# Side-chain swaps in a nanobody designed against glycerate kinase

The target is a protein chain identified as glycerate kinase, and it may represent just one domain of the enzyme. The site of interest is mostly helical. One stretch supplies Asp3, Met6, Ala10, Leu13 and Glu14, and another supplies Lys77, Tyr80, Asp81, Leu84 and Leu85, followed by a short tail ending in Val87 and Val88.

Target sequence: MFDDVMKKIADFLENTPKDIYEFSIWLEDTLVDDYDAMAAEQPRATYLLGQEVPDICASAEPGMKAEEVAEFKRQLKVEYDKALLFVV

The binder is a nanobody of 125 residues, numbered sequentially rather than by an antibody convention.

Starting nanobody sequence: QVQLVESGGGLVQAGGSLRLACIASGRTYLIQYTAWFRQAPGKEREFVAAIGRIGGDTYYGESVKGRFTISRDNAKNTVYLQMNRLKPEDTAVYFCAATRTDVSYSEIASSIAFWGQGTQVTVSS

All structures and binding outcomes here are computational estimates, and none has been measured. Each variant is compared with the baseline, the best design up to that point.

## R27Y and R53Y

Swapping the binder's Arg27 in CDR1 and Arg53 in CDR2 for tyrosine is strongly disfavored by the calculation. In the baseline, Arg27 forms a salt bridge with the target's Asp3 and hydrogen-bonds to the backbone of Val88, while Arg53 forms a salt bridge with the target's Glu14. Tyrosine cannot supply the positive charge for either pairing. The variant has no reliable modelled placement, and the effects of the swaps cannot be separated.

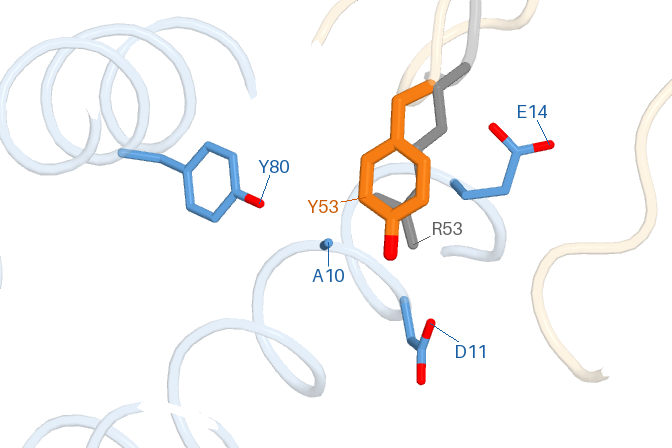
The R53Y swap near the target's Ala10, Asp11, Glu14 and Tyr80, with the old side chain in gray, the new one in orange and target residues in blue. In every panel, a dashed line is a polar contact in that particular model; the discussion ignores those that don't recur across predictions.

## Y29F and Q32L

Together, the CDR1 swaps Y29F and Q32L are predicted to be severely damaging. The binder's Tyr29 hydrogen-bonds to the target's Asp3, and its Gln32 to the target's Asp81, and both lie against the target's Leu84. The replacements offer greasy surface but no side-chain hydrogen bond donor. Leaving the aspartates without these partners may explain why no dependable complex emerges.

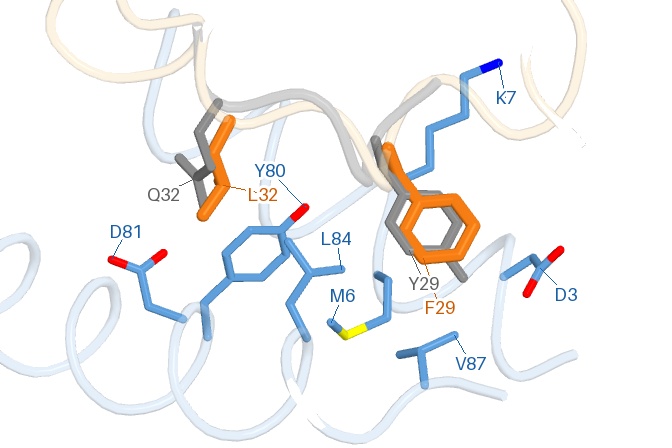
Y29F and Q32L beside the target's Asp3, Met6, Tyr80, Asp81 and Leu84.

## I54L and G55D

The calculation favors I54L combined with G55D, both in CDR2. The binder's Ile54 rests against the target's Leu13 and Lys77, and leucine keeps these contacts while also reaching Ala10. Branching farther from the backbone may suit this nonpolar patch. Position 55 makes no consistent contact as either glycine or aspartate.

The target's Glu14 also changes partners, losing its salt bridge with the binder's Arg53 and gaining one with framework Arg72. Neither swap can be credited alone, and both enter the baseline.

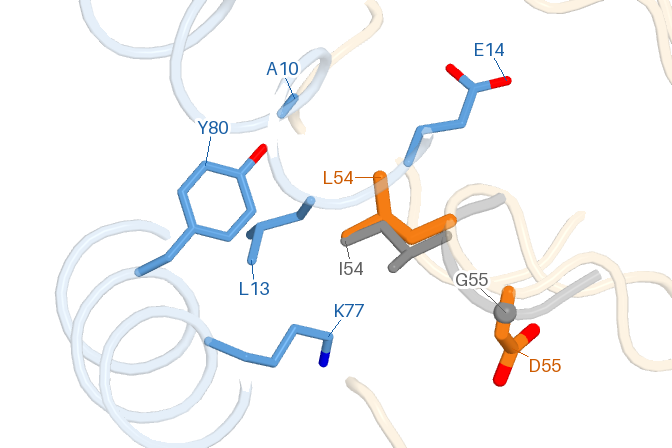
I54L and G55D with the target's Ala10, Leu13, Glu14, Lys77 and Tyr80.

## R27Y

On its own, R27Y is predicted to be highly damaging. The binder's Arg27 links two ends of the target chain, pairing with Asp3 and reaching the backbone of Val88. With tyrosine there, the nanobody cannot be placed with confidence. A rigid, neutral ring appears to be a poor substitute for a long, flexible, charged side chain, and this swap may have been enough to spoil the earlier pairing with R53Y.

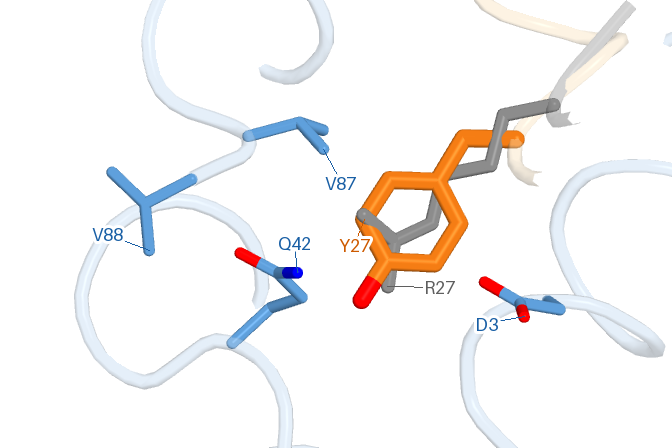
R27Y near the target's Asp3, Gln42, Val87 and Val88.

## L54N and R100W

The variant carrying L54N in CDR2 and R100W in CDR3 is heavily disfavored. Asparagine puts a polar amide where the binder's Leu54 meets the target's Ala10, Leu13 and Lys77. Tryptophan replaces an arginine that hydrogen-bonds to the target backbone at Leu84 and Val87. Either mismatch could matter, and the modelled complex is too uncertain to tell them apart.

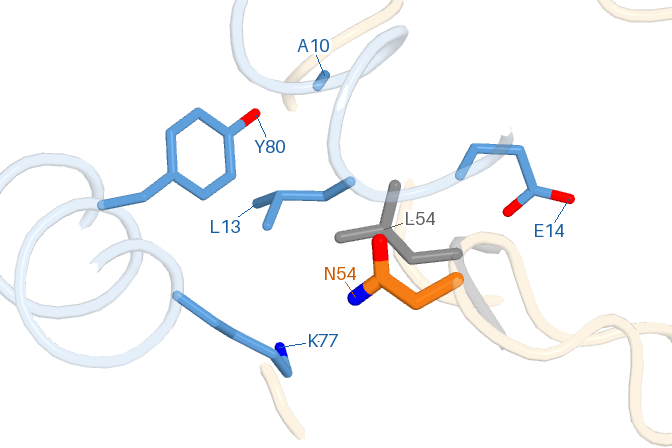
L54N among the target's Ala10, Leu13, Glu14, Lys77 and Tyr80.

## R27Y and Y29V

Combining R27Y with Y29V is again strongly disfavored by the calculation. Both original binder residues engage the target's Asp3, so this variant removes its salt bridge partner and its hydroxyl partner at once. No credible binding arrangement results. Since R27Y is so costly alone, little can be learned here about valine.

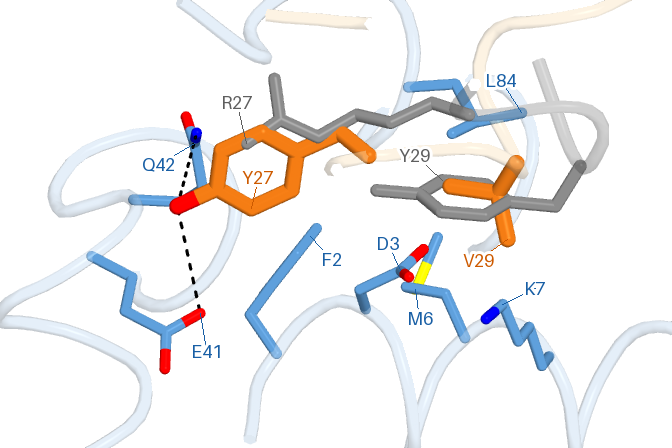
R27Y and Y29V near the target's Phe2, Asp3, Met6, Gln42 and Leu84.

## Y29F

The single swap Y29F is predicted to be damaging, though less so than the preceding losses. Phenylalanine keeps the binder's packing against the target's Asp3, Met6 and Leu84, retains the backbone hydrogen bond to Tyr80, and adds contact with Val87. The hydrogen bond to Asp3 disappears with the hydroxyl.

Elsewhere, the binder's Leu54 gains contact with the target's Tyr80, while its Arg72 loses the salt bridge with Glu14. The extra nonpolar contact evidently does not repay the polar losses.

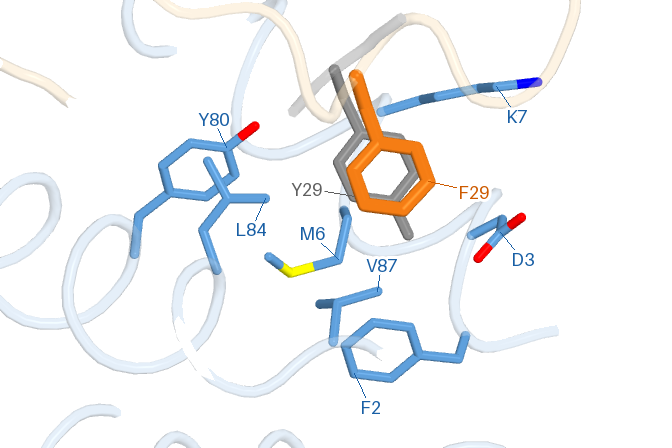
Y29F with the target's Asp3, Met6, Tyr80, Leu84 and Val87.

## Y29M

A large predicted penalty follows Y29M. The binder's methionine still touches the target's Asp3 and keeps the backbone hydrogen bond to Tyr80, but loses the hydrogen bond to Asp3 and the packing against Met6 and Leu84. The binder's Leu54 also trades the target's Lys77 for Tyr80. Comparison with phenylalanine suggests that the ring and the hydroxyl each contribute: losing the hydroxyl hurts, and losing the ring as well hurts much more.

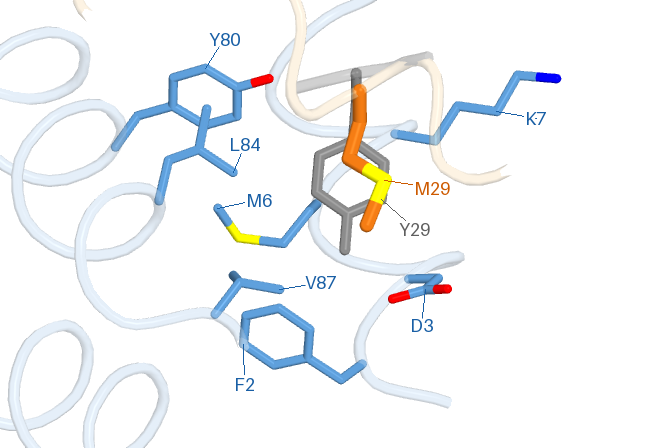
Y29M with the target's Asp3, Met6, Tyr80 and Leu84.

## Y29L and R100K

Y29L paired with R100K is predicted to be very damaging. Leucine lacks both the ring and the hydroxyl of the binder's Tyr29. Lysine preserves the charge of Arg100, but not the broad guanidinium group suited to bonding with the target backbone at Leu84 and Val87. With no trustworthy complex and a simultaneous change at position 29, lysine's own effect remains open.

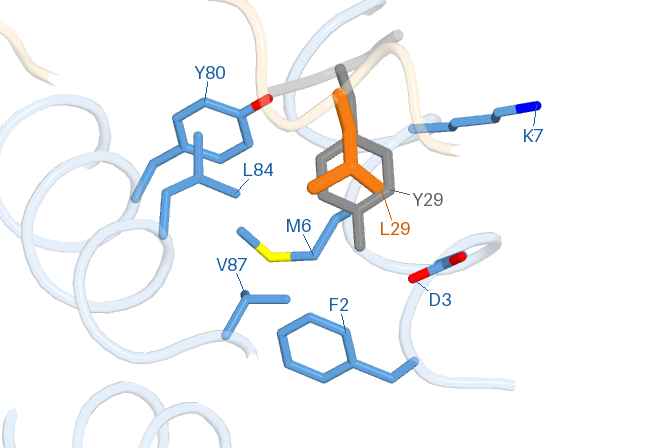
Y29L near the target's Asp3, Met6, Tyr80 and Leu84.

## R27Y and T101I

The calculation strongly disfavors R27Y together with T101I. The binder's Thr101, in CDR3, only grazes the target's Leu85, and isoleucine could in principle offer it more nonpolar surface. However, Arg27's links to the target's Asp3 and Val88 are removed, and the placement is again unreliable. Isoleucine does not rescue R27Y.

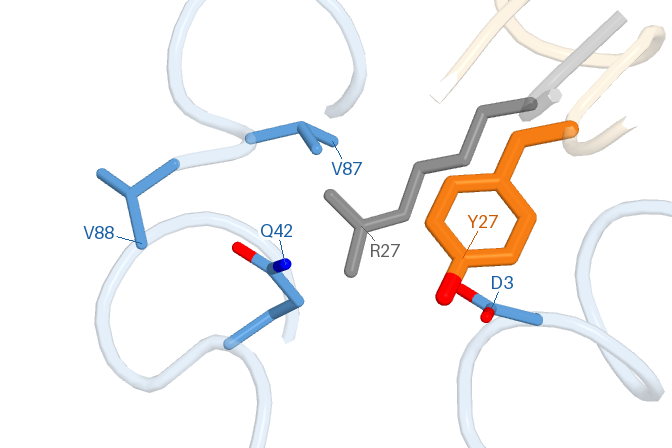
R27Y beside the target's Asp3, Val87 and Val88.

## R100A and S110P

The CDR3 swaps R100A and S110P are jointly predicted to do severe damage. Alanine gives up the binder's hydrogen bonds to the target backbone at Leu84 and Val87 and makes no lasting contact in their place. Position 110 has no regular contact before or after. The lost bonds are the visible explanation, although proline could also alter the loop's shape.

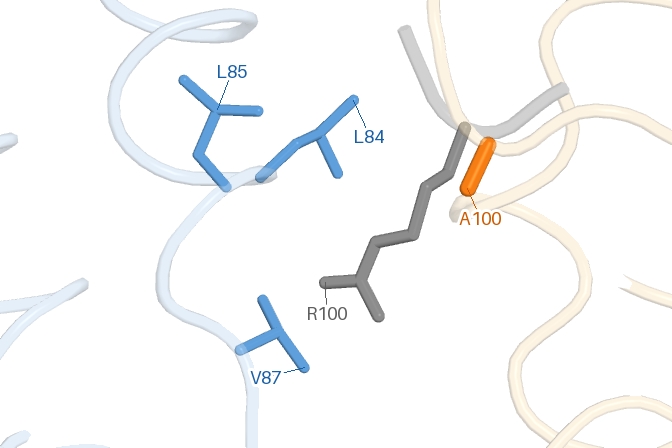
R100A near the target's Leu84, Leu85 and Val87.

## L30P

L30P, in CDR1, is sharply disfavored by the calculation. The binder's Leu30 lies against the target's Val87 in the baseline, whereas the proline variant has no well-defined bound position. Proline shortens the nonpolar reach, removes a backbone NH and restricts the main chain. It may therefore disturb neighboring Tyr29 as well as the contact with Val87.

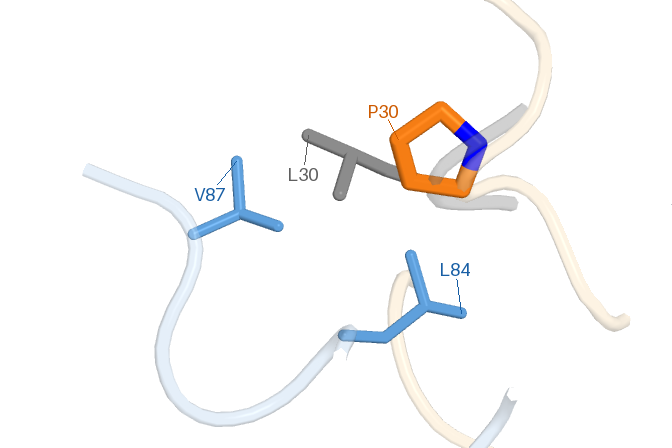
L30P next to the target's Leu84 and Val87.

## Y29I and L30P

Y29I combined with L30P is also predicted to be highly damaging. Isoleucine cannot reproduce the binder's Tyr29 hydrogen bond to the target's Asp3, and proline again replaces the leucine facing Val87. The complex remains uncertain, as with L30P alone, so isoleucine's share is unknown.

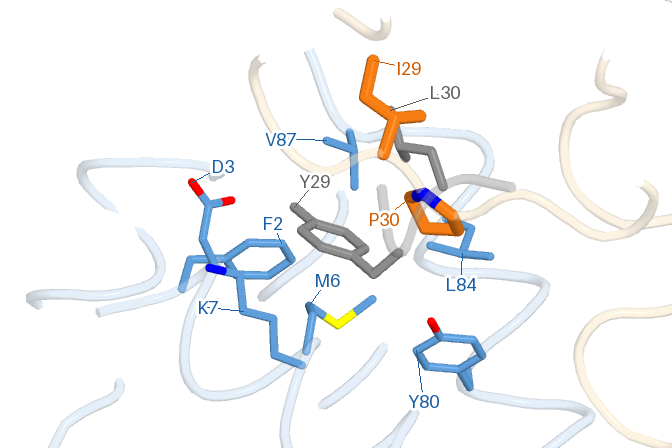
Y29I and L30P, with the variant laid onto the earlier design's pose, near the target's Asp3, Met6, Leu84 and Val87.

## Y33R

The CDR1 swap Y33R is predicted to be advantageous. Neither tyrosine nor arginine at this binder position makes a persistent contact with the target, so the contacts do not explain the gain. Added positive charge near an acidic target, or an effect on loop shape, is only a possibility. Arg33 joins the baseline.

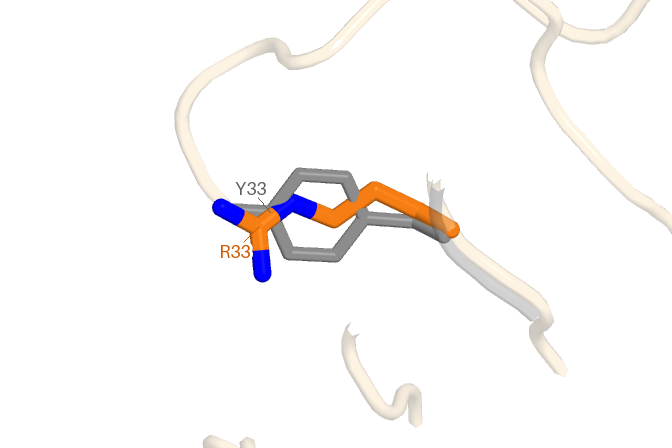
Y33R, with no target residue close enough to be drawn.

## Y29L and R53G

The pair Y29L and R53G is strongly disfavored and yields no convincing complex. By now the binder's Arg53 only brushes the target's Glu14, so glycine removes little direct contact, though it may loosen CDR2. Losing Tyr29's interactions with the target's Asp3, Met6 and Leu84 is the likelier cause, given the single swaps at that position.

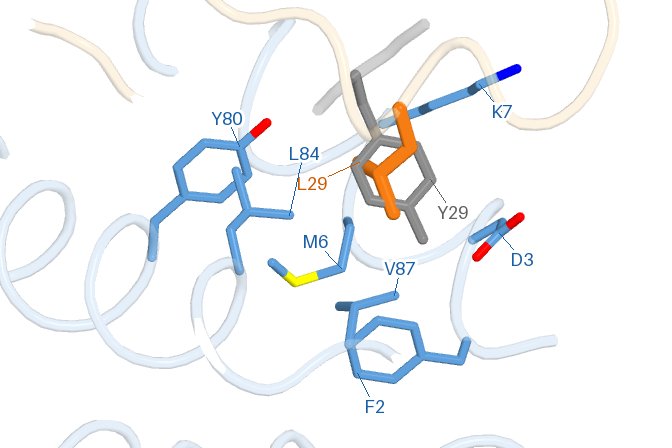
Y29L with the target's Asp3, Met6, Tyr80 and Leu84.

## Q32S and R100A

Q32S with R100A is predicted to be severely damaging. Serine appears too short to keep the binder's Gln32 hydrogen bond to the target's Asp81 or its packing against Leu84. Alanine again forfeits the bonds to the target backbone, and the binder's Leu54 loses contact with the target's Lys77. The penalty cannot be divided between the swaps.

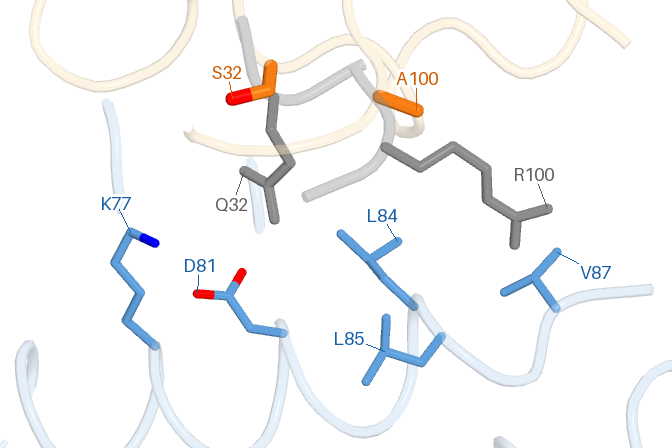
Q32S and R100A near the target's Lys77, Asp81, Leu84 and Val87.

## The resulting design

The best design carries Y33R, I54L and G55D. The calculation favors it over the starting nanobody by a wide margin and models its interface with confidence.

Final nanobody sequence: QVQLVESGGGLVQAGGSLRLACIASGRTYLIQRTAWFRQAPGKEREFVAAIGRLDGDTYYGESVKGRFTISRDNAKNTVYLQMNRLKPEDTAVYFCAATRTDVSYSEIASSIAFWGQGTQVTVSS

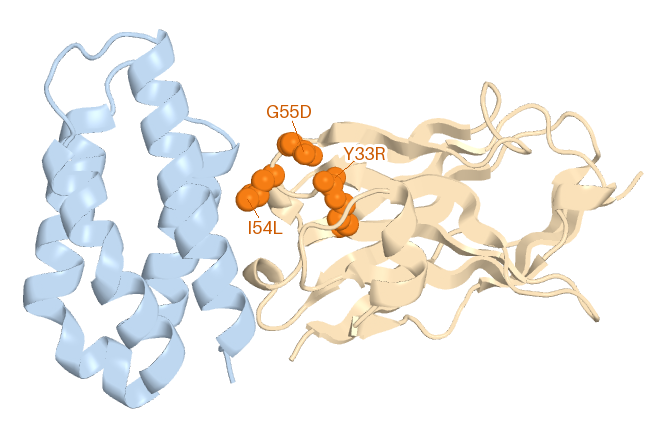
The whole final complex, with the target in pale blue, the binder in pale orange and side chains that differ from the start as orange spheres.

## What the target wants from a binder

The clearest predicted preferences lie in CDR1. The target's Asp3 is best served by a long, positive side chain at binder position 27 and by tyrosine at 29, whose ring also covers the target's Met6 and Leu84. Leucine at 30 supplies nonpolar contact with the target's Val87.

With less certainty, because these positions changed only in combination, the predictions favor glutamine at 32 for the target's Asp81, arginine at 100 for the backbone of Leu84 and Val87, and leucine at 54 for the patch around Ala10 and Leu13. The binder's Arg72 and Asn74 engage the target's Glu14, and its Asp102 pairs with Lys77 despite lying near Asp81, but these positions are untested. Arginine at 33 is favored without any direct contact.

The predictions argue against tyrosine at 27, loss of the ring or hydroxyl at 29, and proline at 30, and they give no support to replacing Gln32 or Arg100. Overall, they favor nonpolar packing that leaves the polar partners of the target's acidic side chains and exposed backbone in place.